Target, the C-terminal domain-containing DnaA replication initiator protein from Bacteroidota: MNNGKADYNDLQRCLDKVVGKLGLQKTIRLLDSFIDNAAITLPENSRFRLLTEYVISCAIKVFDLKAEEFFTSRKLEYREARMVCYSLIKKYTDSTYPKIAELFGQNERRVLYFTVKVQDRLSLPEYYREFIIRHDAVERKVIEFIGKLN

Starting binder, a 66-residue minibinder: MSDVEKFAERAKKLSLEELKHNVDVFLEFLKELAESGNPHGKEIAKEAREFLKVALKLIEEKEKEQ

This is the structural model for those sequences.
């Protein structure tokens, strides 16, 4: 069983404990020693990556999905979560449809189609109430996060 | 120039409070990735640690200047 959550939970717990016990200065020295071998240079568009992965993470939680299936499942909830992601990433980043499609392993014309489909659904609340509730929940989290980015 | 170097250059111009805010934002981001199980999370977490390392080092330097 491959569990990406364990890696993040371990990091989160480690940072919390170390800062609490050692203070900020000693935590920095410890992180310097530990991180140097794990460091990977991020792509030039750091804002795109930060926002994109935050949107995906929020969608997985709001739609209550099995994270390991997020990019591959053809089930309705997964497809709806992905189209919400396409729409919000397009709205809040300067990305192009090909760039979004590459991230999701998807055809760019389908990403465009689903972005339009999200807008169509938002205009029909009588028919898409639950979808809109979930879309809006993800969007609120994204807007709140953007407000913290300066 | 790498993204980490670009961040470092911009972060040097930030106040101590702005840097602490950036650290809080990075930690919130990492928490969300961990809680969601985001499949890209391992790769992104490794990359985010470089940004966090830079920000924490600059915070230490700026606190010494006070």
């Amino acid at each position: 069983m491959n569990n990406g959550k364990a890696d993040y939970n371990d990091l989160q717990r480690c940072l919390d404990k170390v800062v609490g016990k050692l203070g900020l200065q000693k935590t920095i020295r410890l992180l310097d020693s530990f991180i140097d071998n794990a460091a990977i240079t991020l792509p030039e568009n750091s804002r795109f990556r930060l926002l994109t992965e935050y949107v995906i993470s929020c969608a997985i939680k709001v739609f209550d999905l099995k994270a390991e299936e997020f990019f591959t499942s053809r089930k309705l909830e997964y497809r709806e979560a992905r189209m919400v992601c396409y729409s919000l990433i397009k709205k809040y980043t300067d990305s192009t449809y090909p760039k979004i499609a590459e991230l999701f392993g998807q055809n760019e014309r389908r990403v465009l189609y689903f972005t339009v489909k999200v807008q169509d659904r938002l205009s029909l609340p009588e028919y898409y109430r639950e979808f809109i509730i979930r879309h809006d929940a993800v969007e609120r989290k994204v807007i709140e996060f953007i407000g913290k980015l300066n | 120039m790498s993204d980490v170097e670009k961040f470092a250059e911009r972060a040097k111009k930030l106040s101590l409070e702005e840097l602490k805010h950036n650290v809080d934002v990075f930690l919130e981001f990492l928490k969300e990735l961990a809680e969601s199980g985001n499949p890209h999370g391992k790769e992104i977490a490794k990359e985010a640690r470089e940004f966090l390392k830079v920000a924490l080092k600059l915070i230490e330097e700026k606190e010494k200047e006070q």

The binder's second helix lies across a helical face of the target, where Leu50, Tyr54 and Phe145 offer nonpolar surface and Lys61 and Lys148 supply positive charge. The following loop and the start of the third helix sit by the target's Glu53, Ser57 and Phe71. All structures here are computed, and the effect of each swap is inferred from a model's assessment of the interface, not measured.

The first variant, Glu50→Val, leaves predicted affinity about where it was. The binder's glutamate, in the third helix, has no steady partner, and valine only grazes the target's Ala38. The pose moves, but the starting design remains the running best.

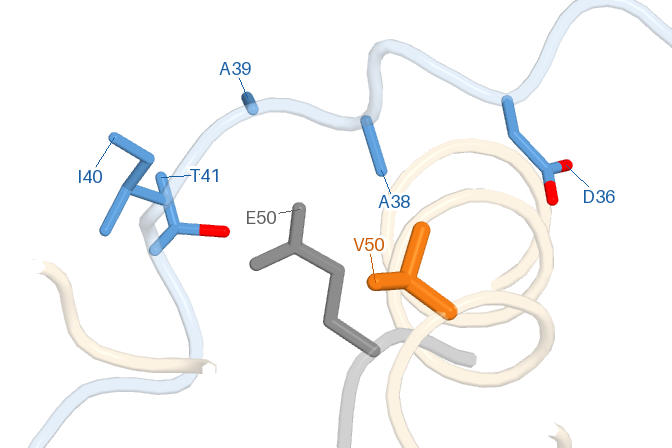
Glu50→Val near the target's Asp36 and Ala38 to Thr41, with the old side chain gray, the new one orange and target residues blue. These views use one predicted model apiece and draw its polar contacts as dashes; the text goes by what most predictions agree on, which may be fewer bonds.

With Phe29→Gly, the modelled interaction gets weaker. This ring in the binder's second helix rests against the target's Leu50, Glu53, Tyr54 and Phe145, whereas glycine hardly reaches them. As the pose adjusts, binder Val25 picks up the target's Leu149 and binder Glu32 loses Cys58. The likely cost is an unfilled hydrophobic patch, along with glycine's poor support for a helix.

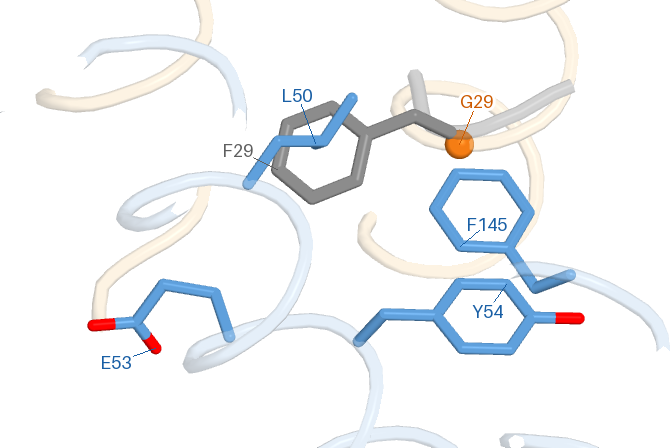
Phe29→Gly with the target's Leu50, Glu53, Tyr54 and Phe145.

Leu27→Met/Glu32→Leu/Asn38→Leu is strongly disfavored by the calculation, which cannot place the binder reliably. In the starting design, Leu27 only brushes the target's Leu15, Glu32 forms a salt bridge with its Lys61, and the loop residue Asn38 hydrogen bonds to its Glu53 and Ser57. A leucine side chain can make neither kind of polar link, though this variant cannot show which swap matters.

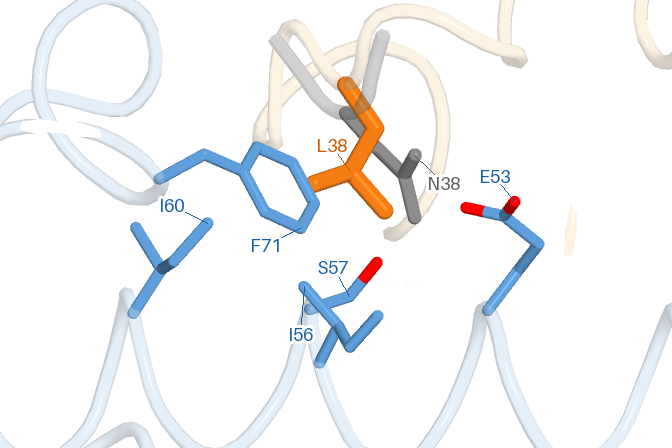
Asn38→Leu with the target's Glu53, Ile56, Ser57, Ile60 and Phe71.

Asp3→Glu/Glu32→Pro/Leu56→Thr is predicted to bind far more weakly, with no dependable docking. Binder Asp3 and Leu56 have no steady target contacts in the running best, while Glu32 lies against the target's Tyr54, Cys58 and Lys61. Proline within that helix is the natural suspect, since it cannot donate a backbone hydrogen bond, but it is not tested alone here.

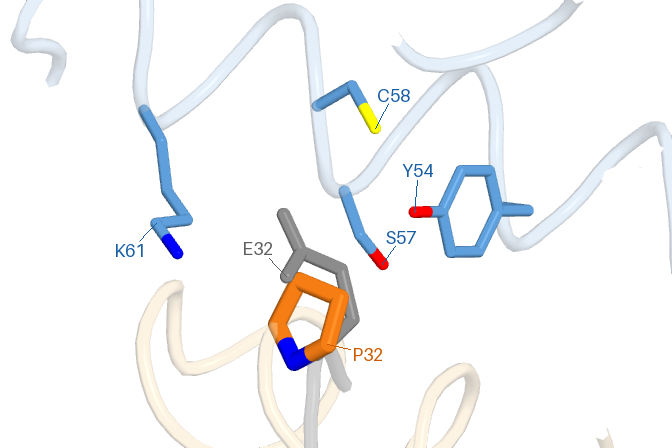
Glu32→Pro laid onto the earlier pose, with the target's Tyr54, Ser57, Cys58 and Lys61.

Glu50→Asp makes no appreciable difference to the modelled interaction. The pose shifts, yet neither acid holds a contact with the target. Together with the valine result, this suggests that binder position 50 is fairly indifferent to charge and length.

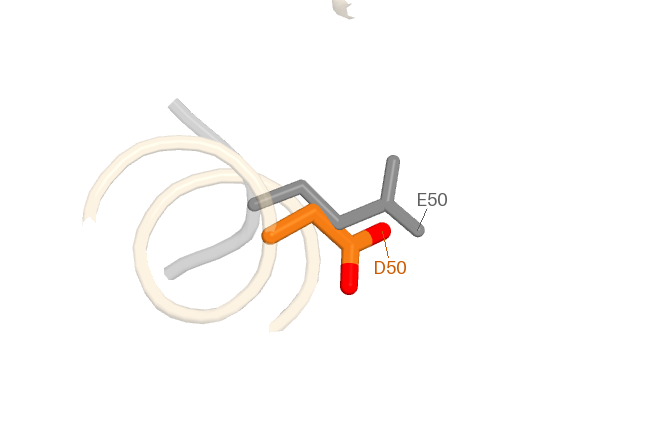
Glu50→Asp with the old binder laid onto the new pose and no target residue near enough to draw.

For Lys31→Asn, predicted affinity is essentially unchanged. The lysine is on the binder's second helix but has no steady partner, and asparagine makes only glancing contact with the target's Gln12 in a shifted pose. The positive charge here seems dispensable.

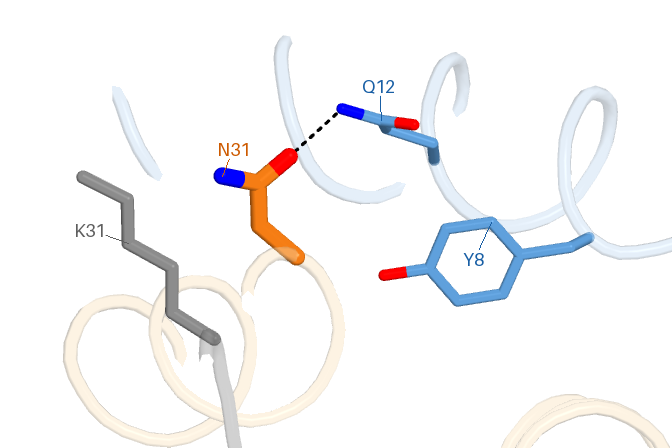
Lys31→Asn with the target's Tyr8 and Gln12.

Ser36→Leu/Gly41→Leu/Glu60→Arg is expected to be a much weaker binder, and its placement is uncertain. Binder Ser36 fits against the target's Ser57, Ile60 and Lys61, hydrogen bonding to Ser57. The backbone of binder Gly41 bonds to the target's Tyr8, and Glu60 has no steady contact. Leucine could crowd either of the two small positions, but their effects cannot be separated.

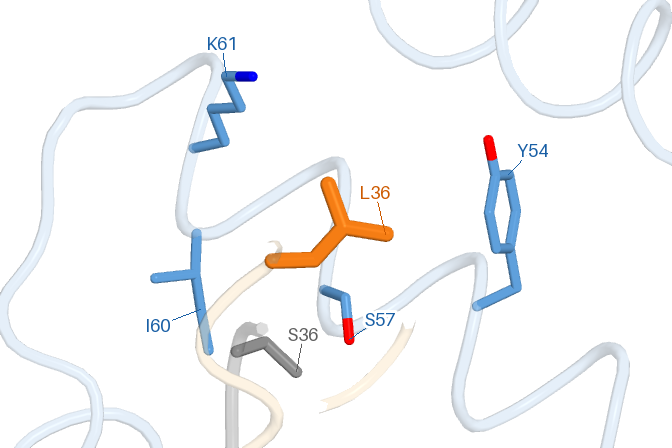
Ser36→Leu with the target's Tyr54, Ser57, Ile60 and Lys61.

The calculation rates Leu52→Phe about level with the running best. In the binder's third helix, leucine just reaches the target's Leu15, and the larger ring settles against it as the pose changes. Extra hydrophobic contact evidently does not guarantee a predicted gain, so the swap is not kept.

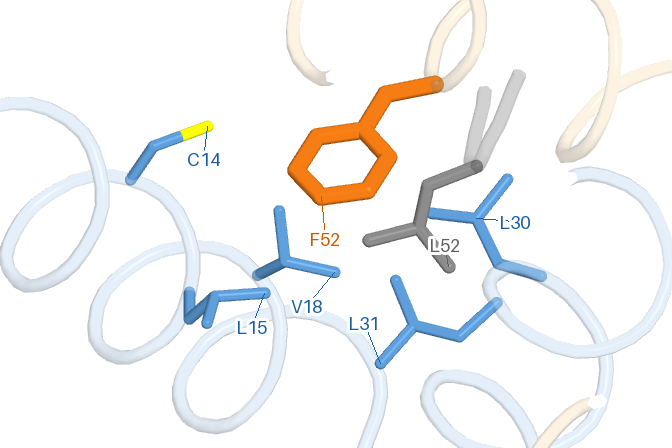
Leu52→Phe with the old binder laid onto the new pose, beside the target's Cys14, Leu15, Val18, Leu30 and Leu31.

Predicted affinity is far lower for Asp3→Asn/Glu28→Gln/Glu32→Lys, which yields no trustworthy complex. Binder Glu28 and Glu32 pair with the target's Lys148 and Lys61 respectively. The swaps neutralize the first acid and reverse the charge of the second, while also removing the uncontacted acid at position 3. A poorer match to the target's lysines is a plausible explanation for the combined result.

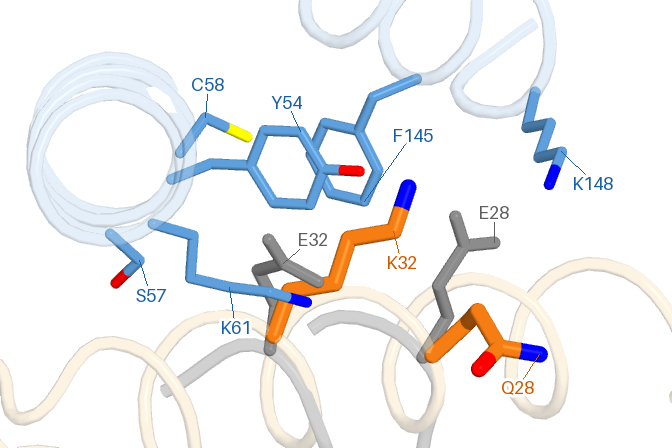
Glu32→Lys and Glu28→Gln laid onto the earlier pose, with target residues including Tyr54, Lys61, Phe145 and Lys148.

Glu32→Pro by itself makes the modelled interaction much weaker, and the binder again finds no reliable position. Proline is therefore sufficient to account for the earlier triple variant containing it. It removes the salt bridge to the target's Lys61 and probably distorts the helix that presents the binder's Phe29 and Ser36.

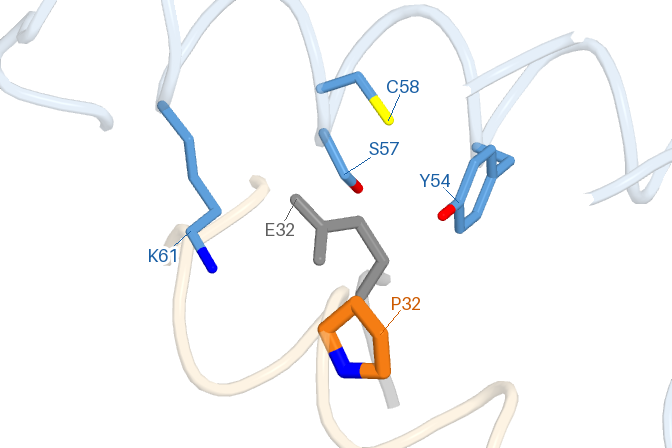
Glu32→Pro with the target's Tyr54, Ser57, Cys58 and Lys61.

His21→Asp/Val25→Glu/Gly41→Gln is heavily disfavored in the calculation, leaving the binding mode unresolved. Binder His21 hydrogen bonds to the backbone of the target's Lys148, and Val25 leans on that lysine and Phe145. Aspartate may not replace that bond, glutamate brings charge to a nonpolar contact, and glutamine adds bulk at Gly41. Any of these could contribute.

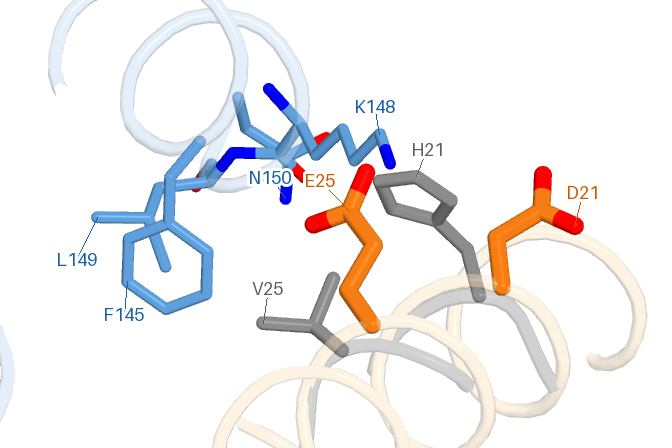
Val25→Glu and His21→Asp laid onto the earlier pose, with the target's Phe145, Lys148, Leu149 and Asn150.

Phe7→Tyr is predicted to bind much more tightly and becomes the running best. The phenylalanine, in the binder's first helix, has no steady target contact, but tyrosine lies against the target's loop at Thr41 and Leu42. The pose changes with it: binder Asp3 hydrogen bonds to the backbone of Ser46, Lys6 meets Pro43, and Phe26 reaches Leu42. In exchange, binder Leu33 and Ala34 lose the target's Glu53 and Tyr8.

The gain seems to come from bringing the first helix into the interface. The added hydroxyl may suit a partly exposed loop edge, although no hydrogen bond from it is evident.

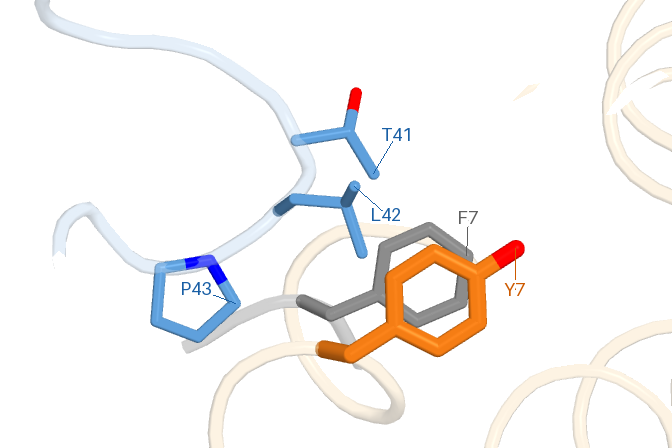
Phe7→Tyr with the target's Thr41, Leu42 and Pro43.

On the Tyr7 background, Asn22→Phe/Phe29→Arg/Phe51→His is expected to bind far more weakly, with no convincing arrangement of the two chains. Binder Asn22 only skims the target's Thr41, but Phe29 covers the patch around Leu50, Tyr54 and Phe145, and Phe51 rests on Leu42 and Ser46. Making both rings charged or polar probably undermines that packing, though the individual costs are unknown.

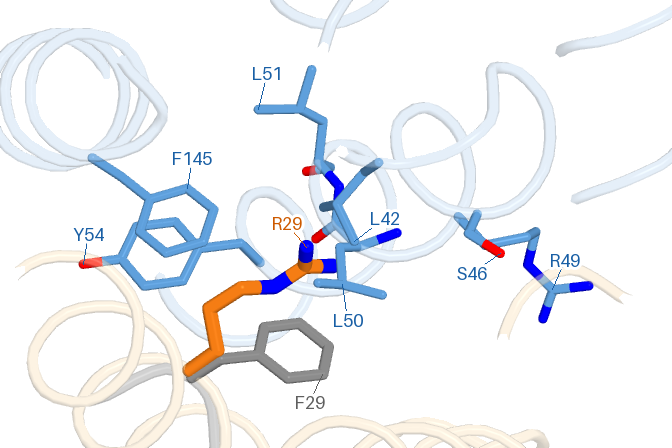
Phe29→Arg laid onto the earlier pose, with target residues including Arg49, Leu50, Tyr54 and Phe145.

With Glu35→Trp, predicted affinity drops sharply. Tryptophan still touches the target's Lys61 from the binder's second helix, but glutamate's salt bridge is gone. Binder Asp3 also loses its hydrogen bond to the backbone of the target's Ser46. Charge pairing appears more valuable at position 35 than a large aromatic surface.

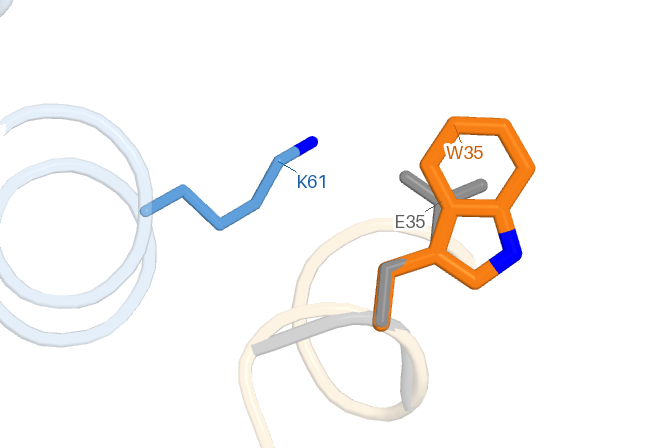
Glu35→Trp with the target's Lys61.

The modelled interaction is also much weaker for Lys6→Arg/Arg10→Asp/Asn38→Tyr, whose docking cannot be trusted. In the running best, binder Lys6 contacts the target's Pro43, and Arg10 hydrogen bonds to the backbone of Ile40, Thr41 and Leu42. A short acid is unlikely to reproduce those bonds, and tyrosine may not fit where Asn38 engages the target's Glu53 and Ser57. Both variants replacing Asn38 fare badly, but neither isolates it.

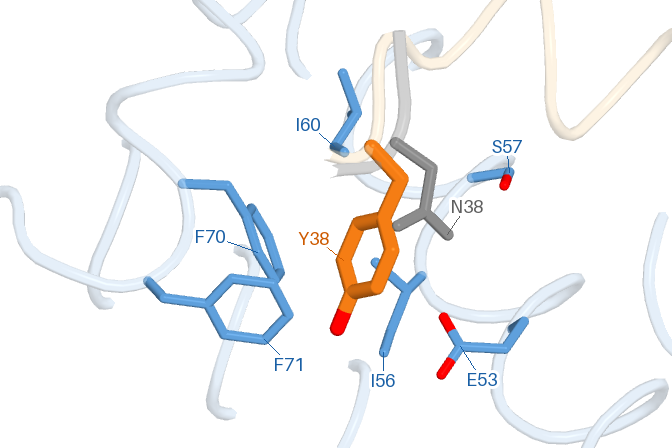
Asn38→Tyr laid onto the earlier pose, with target residues including Glu53, Ser57, Ile60 and Phe71.

Asn22→Ser/Glu32→Leu/Ser36→Ala is favored by the calculation and becomes the running best. Binder Ser22 gives up a marginal contact with the target's Thr41. Leu32 trades the salt bridge for packing against the target's Tyr54, Ser57 and Lys61, while Ala36 stays against Ser57, Ile60 and Lys61 without serine's hydrogen bond. Binder Glu28 also loses a hydrogen bond to Tyr54.

A snug nonpolar surface may outweigh these polar losses, but the credit belongs to the set. Position 32 clearly need not be acidic, which casts suspicion on the other swaps in the earlier Leu32 variant, although that one had a different background.

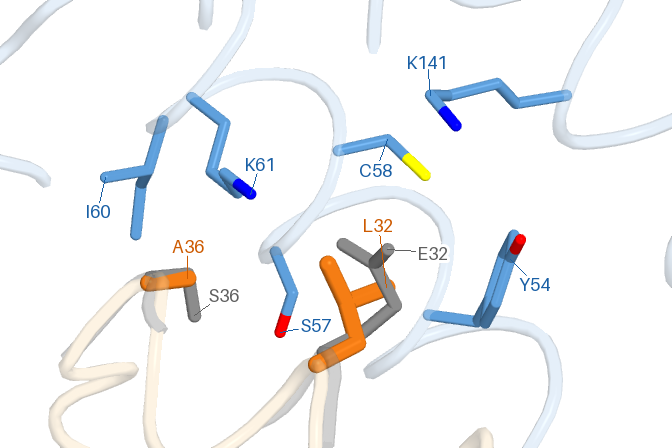
Ser36→Ala and Glu32→Leu with target residues including Tyr54, Ser57, Ile60 and Lys61.

Gly41→Ala, made on this new background, is predicted to bind far more weakly and has no well-defined placement. The glycine has no steady target contact by now, so contacts do not explain the result. It sits near the start of the binder's third helix, where the fold may need glycine's small size or backbone freedom. That would also fit the variants carrying leucine or glutamine here.

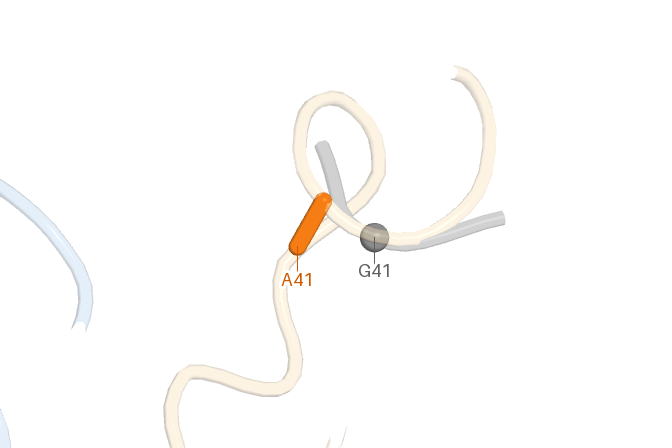
Gly41→Ala laid onto the earlier pose, with no target residue close enough to show.

Lys6→Ile leaves predicted affinity much the same and is not adopted. Both side chains reach from the binder's first helix to the target's Pro43, suggesting that lysine's hydrocarbon stem serves as well as isoleucine.

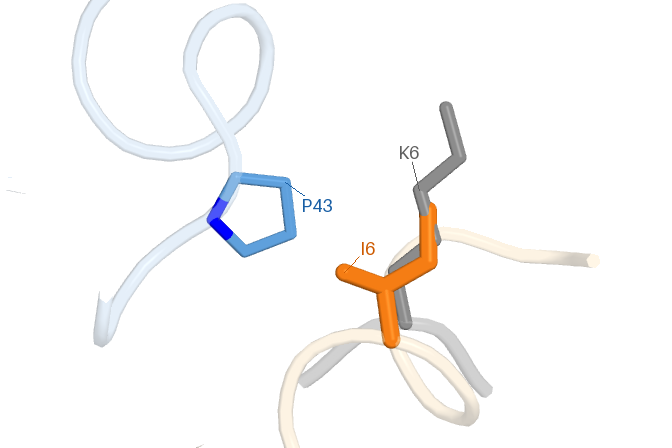
Lys6→Ile with the target's Pro43.

The best design overall carries Phe7→Tyr/Asn22→Ser/Glu32→Leu/Ser36→Ala. It has a confidently modelled interface and is expected to be a much stronger binder than the start.

Final sequence: MSDVEKYAERAKKLSLEELKHSVDVFLEFLKLLAEAGNPHGKEIAKEAREFLKVALKLIEEKEKEQ

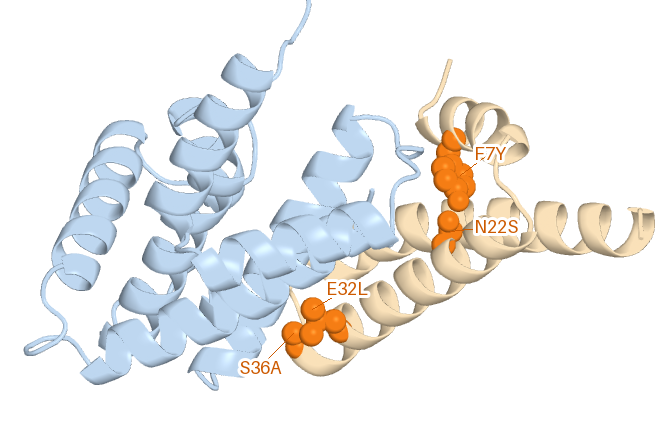
The whole final complex, with the target pale blue, the binder pale orange and side chains that differ from the start as orange spheres.

For this target, the predictions favor a large hydrophobic side chain at binder position 29, over the target's Leu50, Tyr54 and Phe145, with Val25, Phe26 and Phe51 extending the nonpolar contact. They favor tyrosine at position 7 against the target's Thr41 to Pro43 loop, and an acid at 35 facing Lys61. Leucine at 32 and alanine at 36 suit the surface around the target's Ser57, at least together with Ser22.

The best model also retains binder Glu28 against the target's Lys148, Asn38 and His40 hydrogen bonded to Glu53, and Asp3 and Glu47 paired with Arg49, though none is tested alone. Binder positions 6, 31, 50 and 52 tolerate the swaps tried without predicted benefit. The calculations argue against proline in the second helix, stripping the ring from position 29, trading Glu35 for aromatic bulk, and adding even a methyl group at Gly41.